# Fitting an antibody to the helices of a histidine kinase

How do you grip a surface that is charged in one place and greasy in the next? On this histidine kinase from Flavobacteriaceae, one helix displays acidic and basic side chains among hydrophobic ones. Covering a charge costs it its water, so a binder has to offer a partner in return while still fitting the nonpolar surface alongside.

Here is the target: MDKPSLIYINKLSNGDEAFFKRLINVINIEFPQEKELYYYNINTNKYDIAADSVHKLKHKISILSFETGYQIASQHEDNLRAGNNTLAEEFDRVLILITKFLISL

And here is our starting antibody Fv: VH: QVQLQQSGAEVMKPGASVKISCKGTGYIFGSDDIEWVKQRPGHGLERIGEIDPYDGETNYNEKFRGKATFTADKSSKTAYMQLSSLTSEDSAVYYCARENYRPVDGLYWGQGTSVTVSS VL: DVLMTQTPLSLPVSLGDQASISCRSSQSLANLLGNTYLEWYLQKPGQSPKLLIYKVSNRASGVPDRFSGSGSGTDFTLKISRVEAEDLGVYYCFQRLLSFRTFGGGTKLEIK

Predicted structure:
């Protein structure tokens, strides 16, 4: 499994420090909220609602250049909307890797 | 709710090795790092290091390199710490703690394992 | 490695008193995002440590509102507005920012 990085964020911002900080700030605010809501709904078996959180989290995963994480998230979203959680363990790992990465910045 | 159950108290002779277990229940064990912490009687908490049960990656406090060895077994949901070449300085309570990343960050602790090294 | 220095080492109080415990780190505990990874734990006699405060000022679930955390950069404070008997024990600050995570030396809250 690859790892999150700032490669794409750096490419998008192209030396524009204000834009870089805005992207980072969006992740800093939204990722924890979306993660919290995901775990609440997955732990109460509300898979359709959890899938909405996974959908939003996919944007953060993509911006963080986390390609295998995005593939897992896409399939997990589809699985949740179909009523199953077979990728819940794998998606949990994706979120942990992002969380650790963000702490380490 | 996740629980960490540690193995029972150990009385050991100097020079021996001991292996302490830390079993997780109620969640997917391989999701959280496991921290190991030493506490000698009347002393504070001293971090030994951590293991990531998912890939087996370890990080040791340099003070404990060569003294402690971490392993983990995902199938049994158990992390282990082996302490080698025991001396009286190794007499302590040893904690495992789960490093939680969801929803609230923090350490969630086992009950502790007492190791006594008799001279 | 980050050094975590707690003061005082022992804090005698009467029940109902306000208590204040200080933790100083040898370097900033803030990451690039501006989040500060400083935690407080309470270890009651004969028990495992339990999380009280995370990210400087956020109370863990079930922690009474008489506990508050504050601070930034390298200087942090835990306050107990009205000490109760169940608050007695040893308080530890803990930095979670760097891979070499570190406890403070502890502060024993005890009855005068």
């Amino acid at each position: 499994m690859d790892k999150p990085s700032l490669i794409y964020i750096n490419k998008l911002s192209n030396g524009d420090e204000a834009f870089f900080k805005r992207l980072i700030n969006v992740i800093n605010i939204e990722f924890p909220q979306e993660k919290e809501l995901y775990y609440y709904n997955i732990n109460t078996n509300k898979y359709d609602i959890a899938a909405d959180s996974v959908h939003k989290l996919k944007h953060k995963i993509s911006i963080l250049s986390f390609e295998t994480g995005y593939q897992i998230a896409s399939q997990h979203e589809d699985n949740l909307r179909a009523g199953n959680n077979t990728l819940a363990e794998e998606f949990d790992r994706v979120l942990i890797l992002i969380t650790k990465f963000l702490i380490s910045l | 709710q996740v629980q960490l159950q540690q193995s029972g108290a150990e009385v050991m002779k100097p020079g021996a090795s001991v292996k302490i277990s830390c079993k997780g229940t109620g969640y997917i064990f391989g999701s959280d790092d496991i921290e190991w912490v030493k506490q000698r009687p009347g002393h504070g908490l001293e971090r030994i290091g951590e293991i990531d049960p998912y890939d087996g990656e370890t990080n040791y406090n340099e003070k404990f390199r060569g003294k402690a060895t971490f392993t983990a077994d995902k199938s049994s949901k158990t992390a282990y710490m082996q302490l080698s070449s025991l001396t009286s300085e190794d007499s302590a309570v040893y904690y495992c703690a789960r490093e939680n990343y969801r929803p609230v960050d923090g350490l969630y602790w086992g009950q502790g394992t007492s190791v006594t090294v008799s001279s | 490695d980050v050094l975590m220095t707690q003061t005082p080492l022992s804090l005698p109080v009467s029940l109902g008193d306000q208590a204040s415990i200080s933790c100083r780190s040898s370097q900033s505990l803030a990451n690039l995002l501006g989040n500060t990874y400083l935690e407080w734990y309470l270890q009651k006699p004969g028990q495992s440590p339990k999380l009280l405060i995370y990210k400087v000022s956020n109370r863990a679930s079930g922690v009474p509102d008489r506990f508050s955390g504050s601070g930034s950069g390298t200087d942090f404070t835990l306050k107990i507005s009205r000490v109760e008997a169940e608050d007695l024990g040893v308080y530890y600050c803990f930095q979670r920012l760097l891979s070499f995570r570190t406890f403070g030396g502890g502060t024993k809250l005890e009855i005068k």

The structures and binding changes we discuss are all computed, and none is measured. Numbering runs sequentially along each chain. Binder residues are labelled heavy or light, and all others belong to the target.

At the outset, heavy Asp33, Asp52 and Asp55 pair with Arg93 and Lys100, while CDR-H3 lies along the same helix. CDR-L1 meets Ile24, Asn28 and the end of the chain at Leu105. Each round edits the running best and is compared with it.

## Round 1: CDR-H1

Heavy Gly30→Thr gives a better predicted binder. The glycine has no steady contact, whereas threonine just brushes Arg93, and heavy Arg102 picks up packing on Ile96. With so little direct contact, the benefit may come from restraining a flexible loop. We carry the threonine forward.

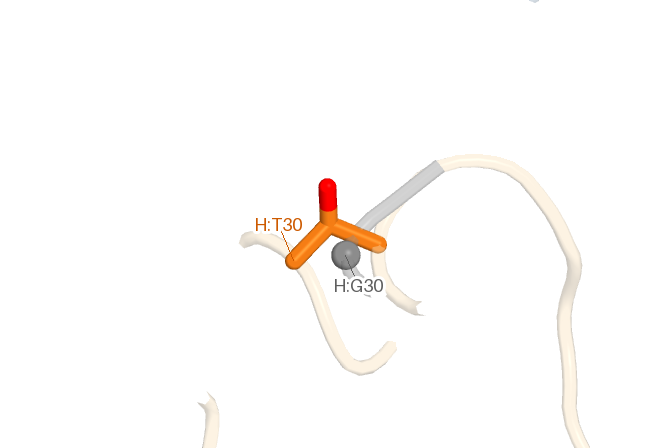
Heavy Gly30→Thr has no target residue near enough to draw; in these close-ups, old side chains are gray, new ones orange and target residues blue. Each close-up shows one of several predicted models, with close polar atoms joined by dashes; a bond that most other predictions lack is treated as absent in the text.

## Round 2: CDR-H2 and CDR-L1

Heavy Asp55→Glu, light Leu32→Tyr and light Leu33→Val together score below the running best. Glutamate keeps the charge but loses the salt bridge to Arg93. Tyrosine adds packing on Phe20 and Lys21, but the shorter valine gives up Leu102, Leu105 and a backbone hydrogen bond to Asn28. Those losses plausibly outweigh the gain.

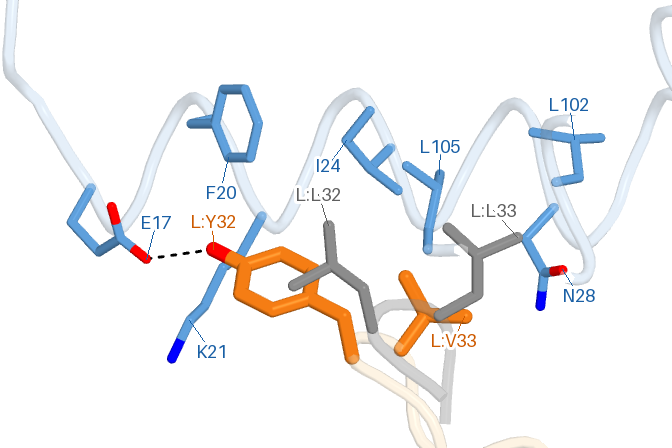
Light Leu32→Tyr and Leu33→Val, with Phe20, Lys21, Ile24, Asn28, Leu102 and Leu105.

## Round 3: CDR-H2 and CDR-L1

With heavy Tyr54→Asp and light Leu33→Ile, we get a far poorer predicted binder that cannot be placed reliably. An acid near Arg93 sounds attractive, but it removes the ring that rests against that arginine. Isoleucine branches closer to the backbone than leucine and may fit less well between Ile24 and Leu102. Either could be responsible.

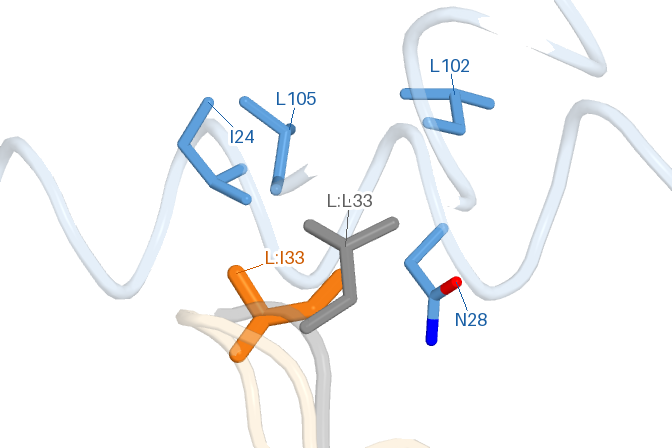
Light Leu33→Ile, with Ile24, Asn28, Leu102 and Leu105.

## Round 4: CDR-H2

Heavy Asp52→Ile is predicted to destabilize the complex. The aspartate bridges both Arg93 and Lys100, while isoleucine only grazes Arg93. Heavy Asp55 loses its salt bridge too, and CDR-H3 sheds some packing. New CDR-H1 contacts with Glu89 and Asp92 do not compensate. Since this edit comes alone, we have good reason to think the basic pair favors an acid here.

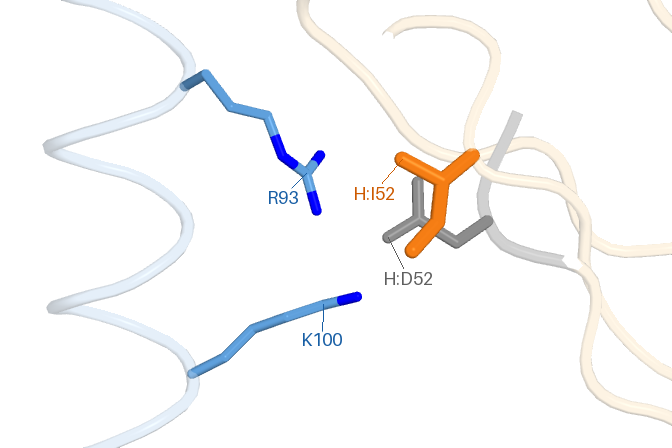
Heavy Asp52→Ile, with Arg93 and Lys100.

## Round 5: CDR-H1, CDR-H3 and CDR-L1

Combine heavy Asp33→Ser, heavy Tyr101→Phe and light Leu32→Val, and the design is expected to be a much weaker binder, with no dependable pose. Serine cannot replace the salt bridge to Lys100, phenylalanine drops a hydroxyl, and valine has less reach toward Leu105. The lost charge is a reasonable suspect, though we cannot separate the three.

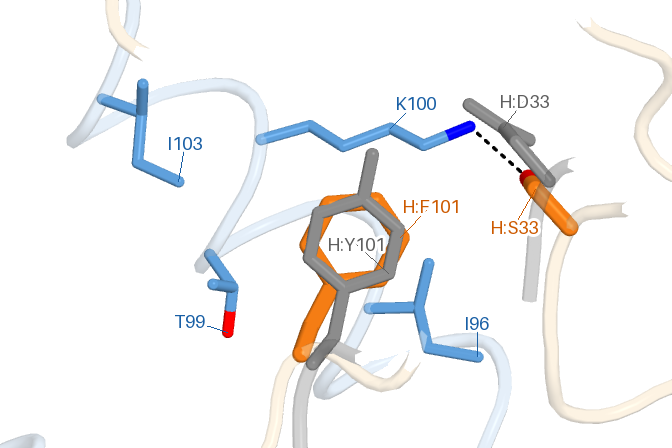
Heavy Tyr101→Phe and Asp33→Ser, with Ile96, Thr99, Lys100 and Ile103.

## Round 6: CDR-H2 and CDR-H3

Heavy Tyr54→Trp, Asp55→Lys and Tyr101→Phe score far below the running best. The resulting pose is too uncertain to read, so we reason from the old one. Lysine puts a positive charge where an acid pairs with Arg93, and tryptophan adds bulk against the same arginine. Repulsion or crowding there could explain the result.

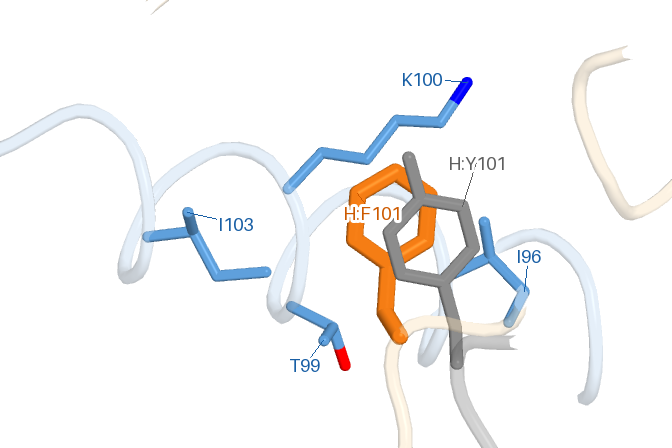
Heavy Tyr101→Phe, with the variant laid onto the earlier pose beside Ile96, Thr99, Lys100 and Ile103.

## Round 7: CDR-L1 and CDR-L3

Light Leu32→Trp, Tyr37→Phe and Leu97→Ser make a poorer predicted binder. Tryptophan reaches Phe20 and Ile24, phenylalanine keeps the packing on Ile103, and serine remains marginal. But look at the neighbours: light Asn31 loses its hydrogen bond to Leu102, and light Leu33 loses its hold on Leu102 and its bond to Asn28. The large ring may be nudging the loop out of position.

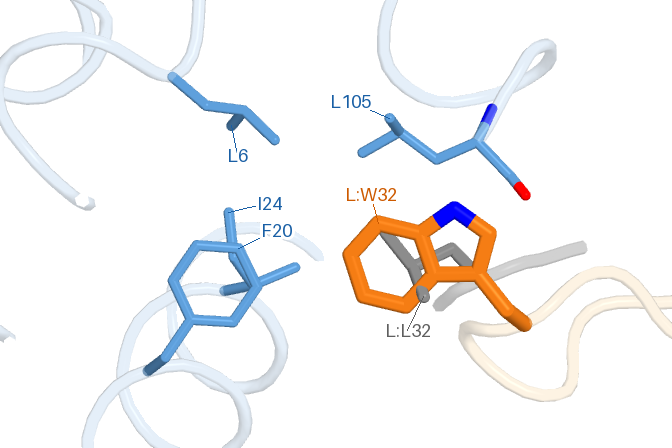
Light Leu32→Trp, with Leu6, Phe20, Ile24 and Leu105.

## Round 8: CDR-H2 and CDR-L1

Heavy Tyr54→Arg, light Asn31→Asp and light Leu33→Met are predicted to destabilize the complex severely. The antibody takes a different pose, in which none of the three makes steady contact. In the old pose, arginine would face Arg93, and aspartate could not donate the hydrogen bonds that asparagine makes to the backbone of Leu102 and Ile103. Both mismatches could favor the move.

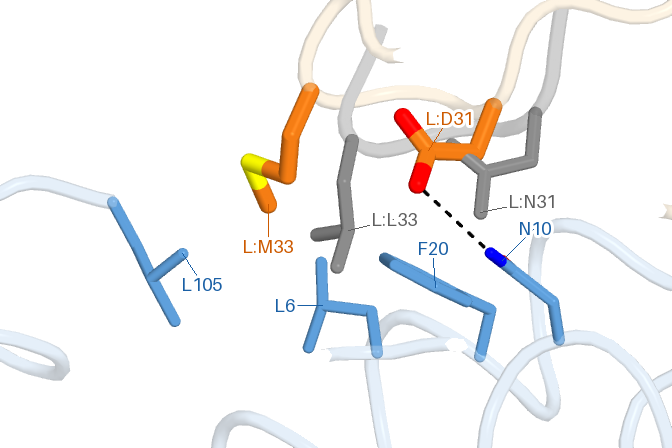
Light Leu33→Met and Asn31→Asp, with the old binder laid onto the new pose beside Leu6, Asn10, Phe20 and Leu105.

## Round 9: CDR-H3 and CDR-L3

Heavy Tyr101→Phe with light Leu97→Ser is expected to be a stronger binder, and becomes the running best. Phenylalanine preserves the packing on Ile96, Thr99, Lys100 and Ile103 and the backbone hydrogen bond to Lys35, so the hydroxyl looks dispensable. Serine still skims Ile103 but no longer Ser104. These contacts do not explain the gain. Notice that both edits appeared earlier in losing combinations, which need not condemn every member.

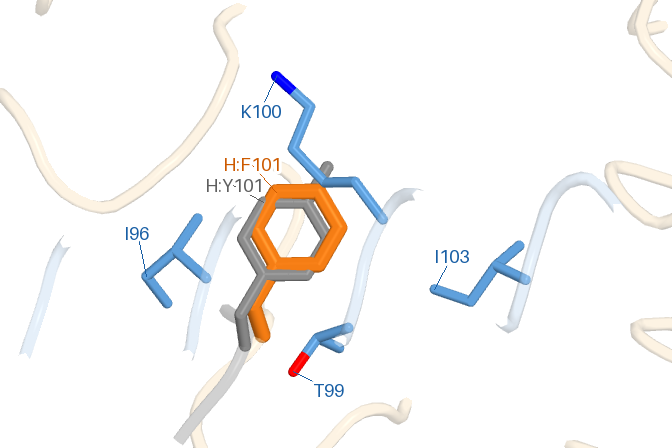
Heavy Tyr101→Phe, with Ile96, Thr99, Lys100 and Ile103.

## Round 10: CDR-H1 and CDR-H3

Heavy Ser31→Val and Val104→Tyr score below the running best. Valine trades serine's hydrogen bond to Asp92 for packing on Ile96, and tyrosine merely keeps the contact with Ile103. Meanwhile, heavy Phe101 loses Lys35 and Thr99. The extra bulk seems to cost a polar partner and unsettle the central ring.

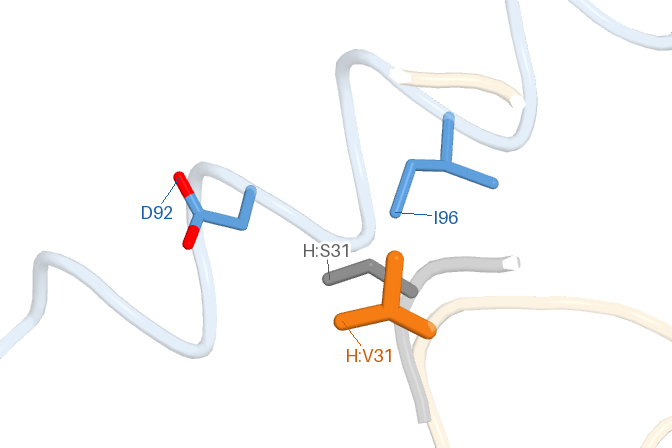
Heavy Ser31→Val, with Asp92 and Ile96.

## Round 11: CDR-L1

Light Asn31→Asp and Leu32→Gly yield a far poorer predicted binder, with no trustworthy placement. Aspartate again removes the hydrogen bond donor, and its charge should be unwelcome near the carbonyls at a helix's end. Glycine removes the side chain that covers Leu105 and may loosen the backbone that bonds to it.

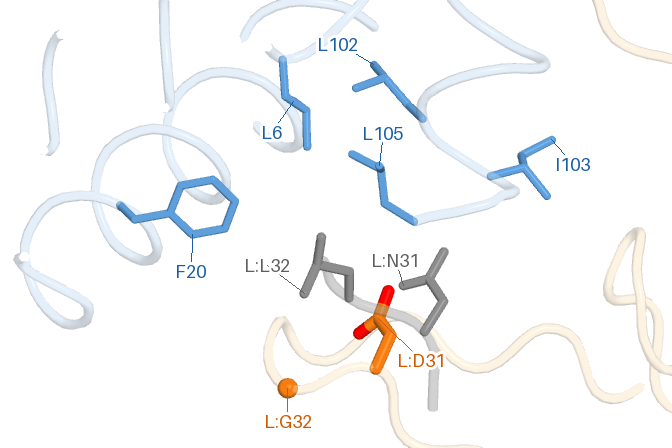
Light Asn31→Asp and Leu32→Gly, with Leu6, Phe20, Leu102, Ile103 and Leu105.

## Round 12: CDR-H3 and CDR-L1

After heavy Arg102→Ile and light Asn35→Lys, we expect a much weaker binder, and its pose is unresolved. The arginine packs on Tyr39 and pairs with Asp92, a double job that isoleucine cannot do. The longer, charged lysine may also fail to reproduce asparagine's hydrogen bond to Asn28.

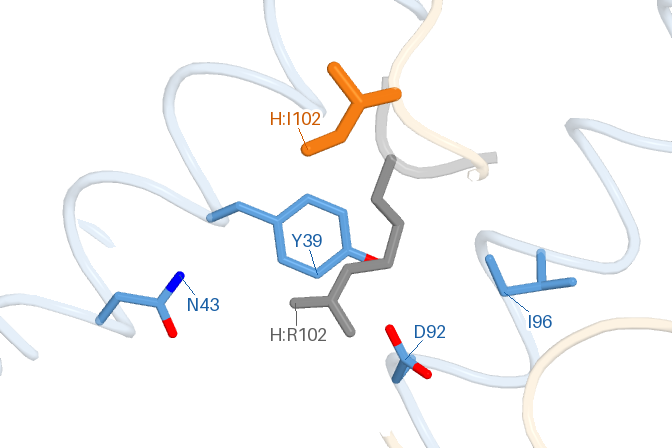
Heavy Arg102→Ile, with the variant laid onto the earlier pose beside Tyr39, Asn43, Asp92 and Ile96.

## Round 13: CDR-L3

Light Leu98→Gly and Phe100→Ser are predicted to stabilize the complex, and we keep both. Neither original side chain has a steady target contact. Now glycine grazes Ser104, serine stays clear, and light Leu32 gains packing on Phe20. Perhaps trimming unused bulk lets the neighbouring CDR-L1 settle closer.

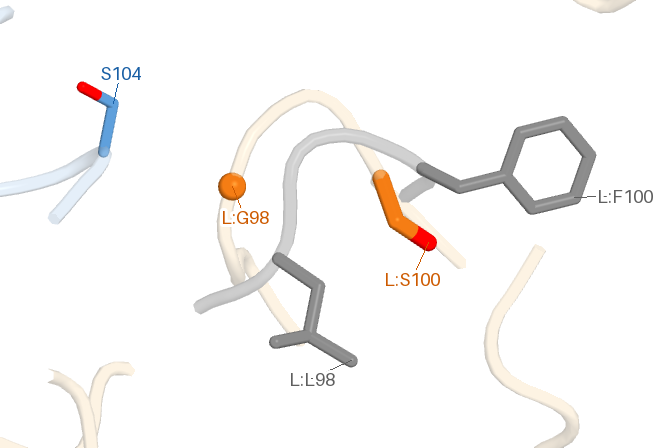
Light Leu98→Gly and Phe100→Ser, with Ser104.

## Round 14: CDR-H3 and CDR-L3

Heavy Glu99→Tyr and light Ser99→Asn score about level with the running best. Neither position steadily touches the target, before or after, which fits the indifference. Light Asn31 loses its packing on Leu105 at little apparent cost. We leave these edits behind.

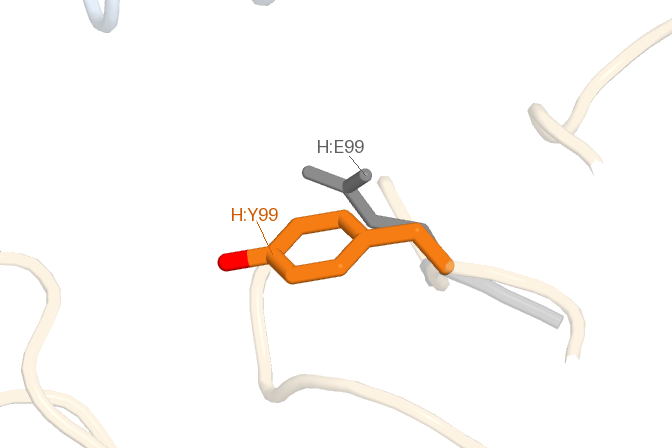
Heavy Glu99→Tyr, with no target residue close enough to draw.

## Round 15: CDR-H2, CDR-H3 and CDR-L1

Heavy Asp52→Asn, heavy Phe101→Ile and light Asn31→Glu score far below the running best, and no credible pose emerges. Three contact sites change at once. We neutralize the partner of Arg93 and Lys100, remove the ring lying along the helix, and offer an acid to backbone carbonyls. Any of these could hurt.

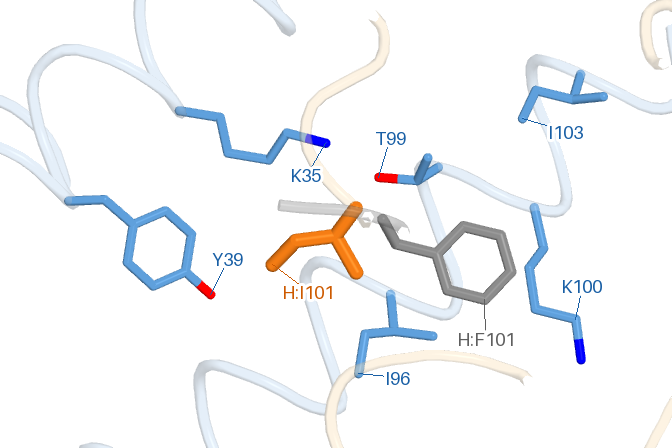
Heavy Phe101→Ile, with Lys35, Tyr39, Ile96, Thr99, Lys100 and Ile103.

## Round 16: CDR-L1 and CDR-L3

Light Asn31→Val, Arg96→Trp and Gly98→Ala produce a much poorer predicted binder. Tryptophan and alanine turn glancing contacts into packing on Ile103 and Ser104, respectively. Valine, however, cannot make asparagine's hydrogen bonds. Light Leu32 also loses Phe20 and its backbone bond to Leu105, and heavy Phe101 loses Ile96. Added packing appears a poor substitute for that network.

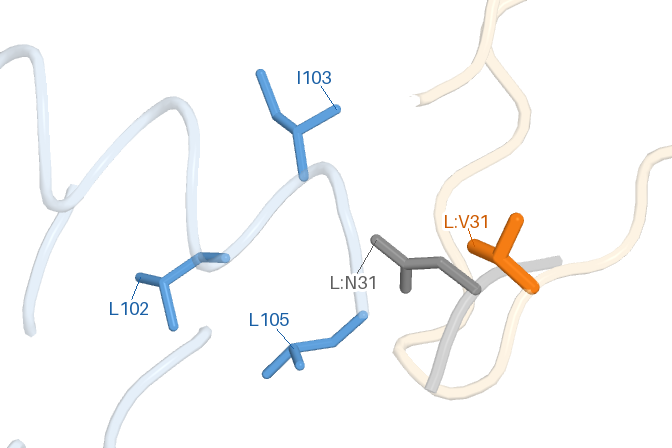
Light Asn31→Val, with Leu102, Ile103 and Leu105.

## Round 17: CDR-H3 and CDR-L2

Heavy Asn100→Pro, heavy Pro103→Lys and light Ala60→Gly score above the running best and are carried forward. None makes steady target contact in either form, so the contacts offer no explanation. Moving a proline may help shape the loop bearing heavy Phe101 and Arg102, but that is conjecture.

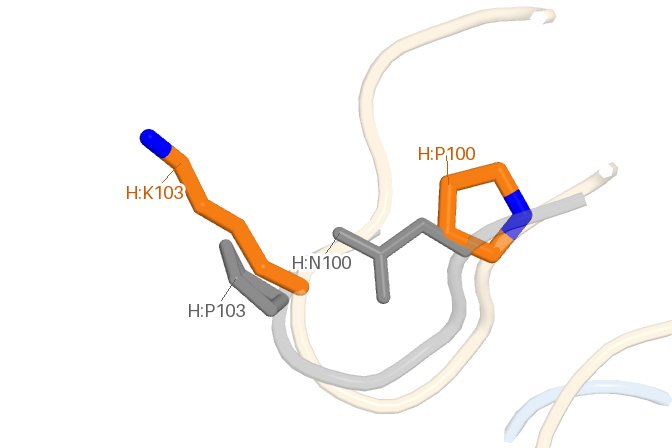
Heavy Asn100→Pro and Pro103→Lys, with no target residue within drawing range.

## Round 18: CDR-L1

Light Asn31→Tyr and Tyr37→Ser are expected to make a far weaker binder. The new tyrosine packs on Leu105 but loses the bonds to Leu102 and Ile103, and serine falls short of Ile103. Light Leu32 gains Ile24 while losing Phe20 and its backbone bond to Leu105, and light Leu33 loses Leu102. The whole loop appears to slip.

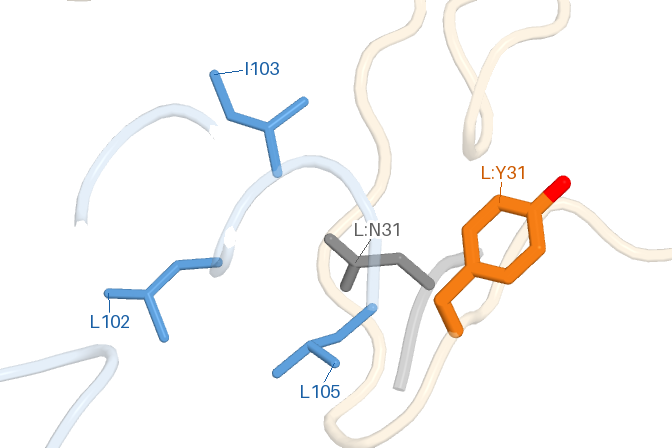
Light Asn31→Tyr, with Leu102, Ile103 and Leu105.

## What this target wants

The overall best comes from round 17 and is a far better predicted binder than the start, with a confidently modelled interface. It carries heavy Thr30, Pro100, Phe101 and Lys103, and light Gly60, Ser97, Gly98 and Ser100.

Its sequence is: VH: QVQLQQSGAEVMKPGASVKISCKGTGYIFTSDDIEWVKQRPGHGLERIGEIDPYDGETNYNEKFRGKATFTADKSSKTAYMQLSSLTSEDSAVYYCAREPFRKVDGLYWGQGTSVTVSS VL: DVLMTQTPLSLPVSLGDQASISCRSSQSLANLLGNTYLEWYLQKPGQSPKLLIYKVSNRGSGVPDRFSGSGSGTDFTLKISRVEAEDLGVYYCFQRSGSSRTFGGGTKLEIK

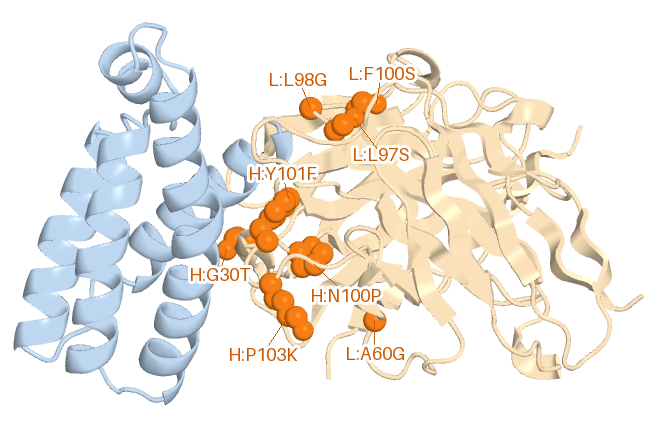
The final complex, with the target pale blue, the binder pale orange and side chains that differ from the start as orange spheres.

On the heavy chain, the predictions favor aspartates at 33, 52 and 55 facing Arg93 and Lys100, with Tyr54 against Arg93. Asp92 is served by heavy Ser31 and Arg102, and an aromatic ring at heavy 101, phenylalanine in our best design, covers Ile96 through Ile103. Among these positions, only heavy Asp52 is tested alone.

On the light chain, they favor Asn31 bonding to the helix-end backbone, leucines at 32 and 33 on the hydrophobic patch, Asn35 toward Asn28, and a ring at 37 against Ile103. Every design that replaces light Asn31 scores far lower, though always with other edits present.

So the predictions advise against removing charge partners, putting positive charge opposite Arg93, or trading hydrogen bonds for bulk. They favor preserving the central contacts and adjusting their surroundings, including smaller side chains in CDR-L3.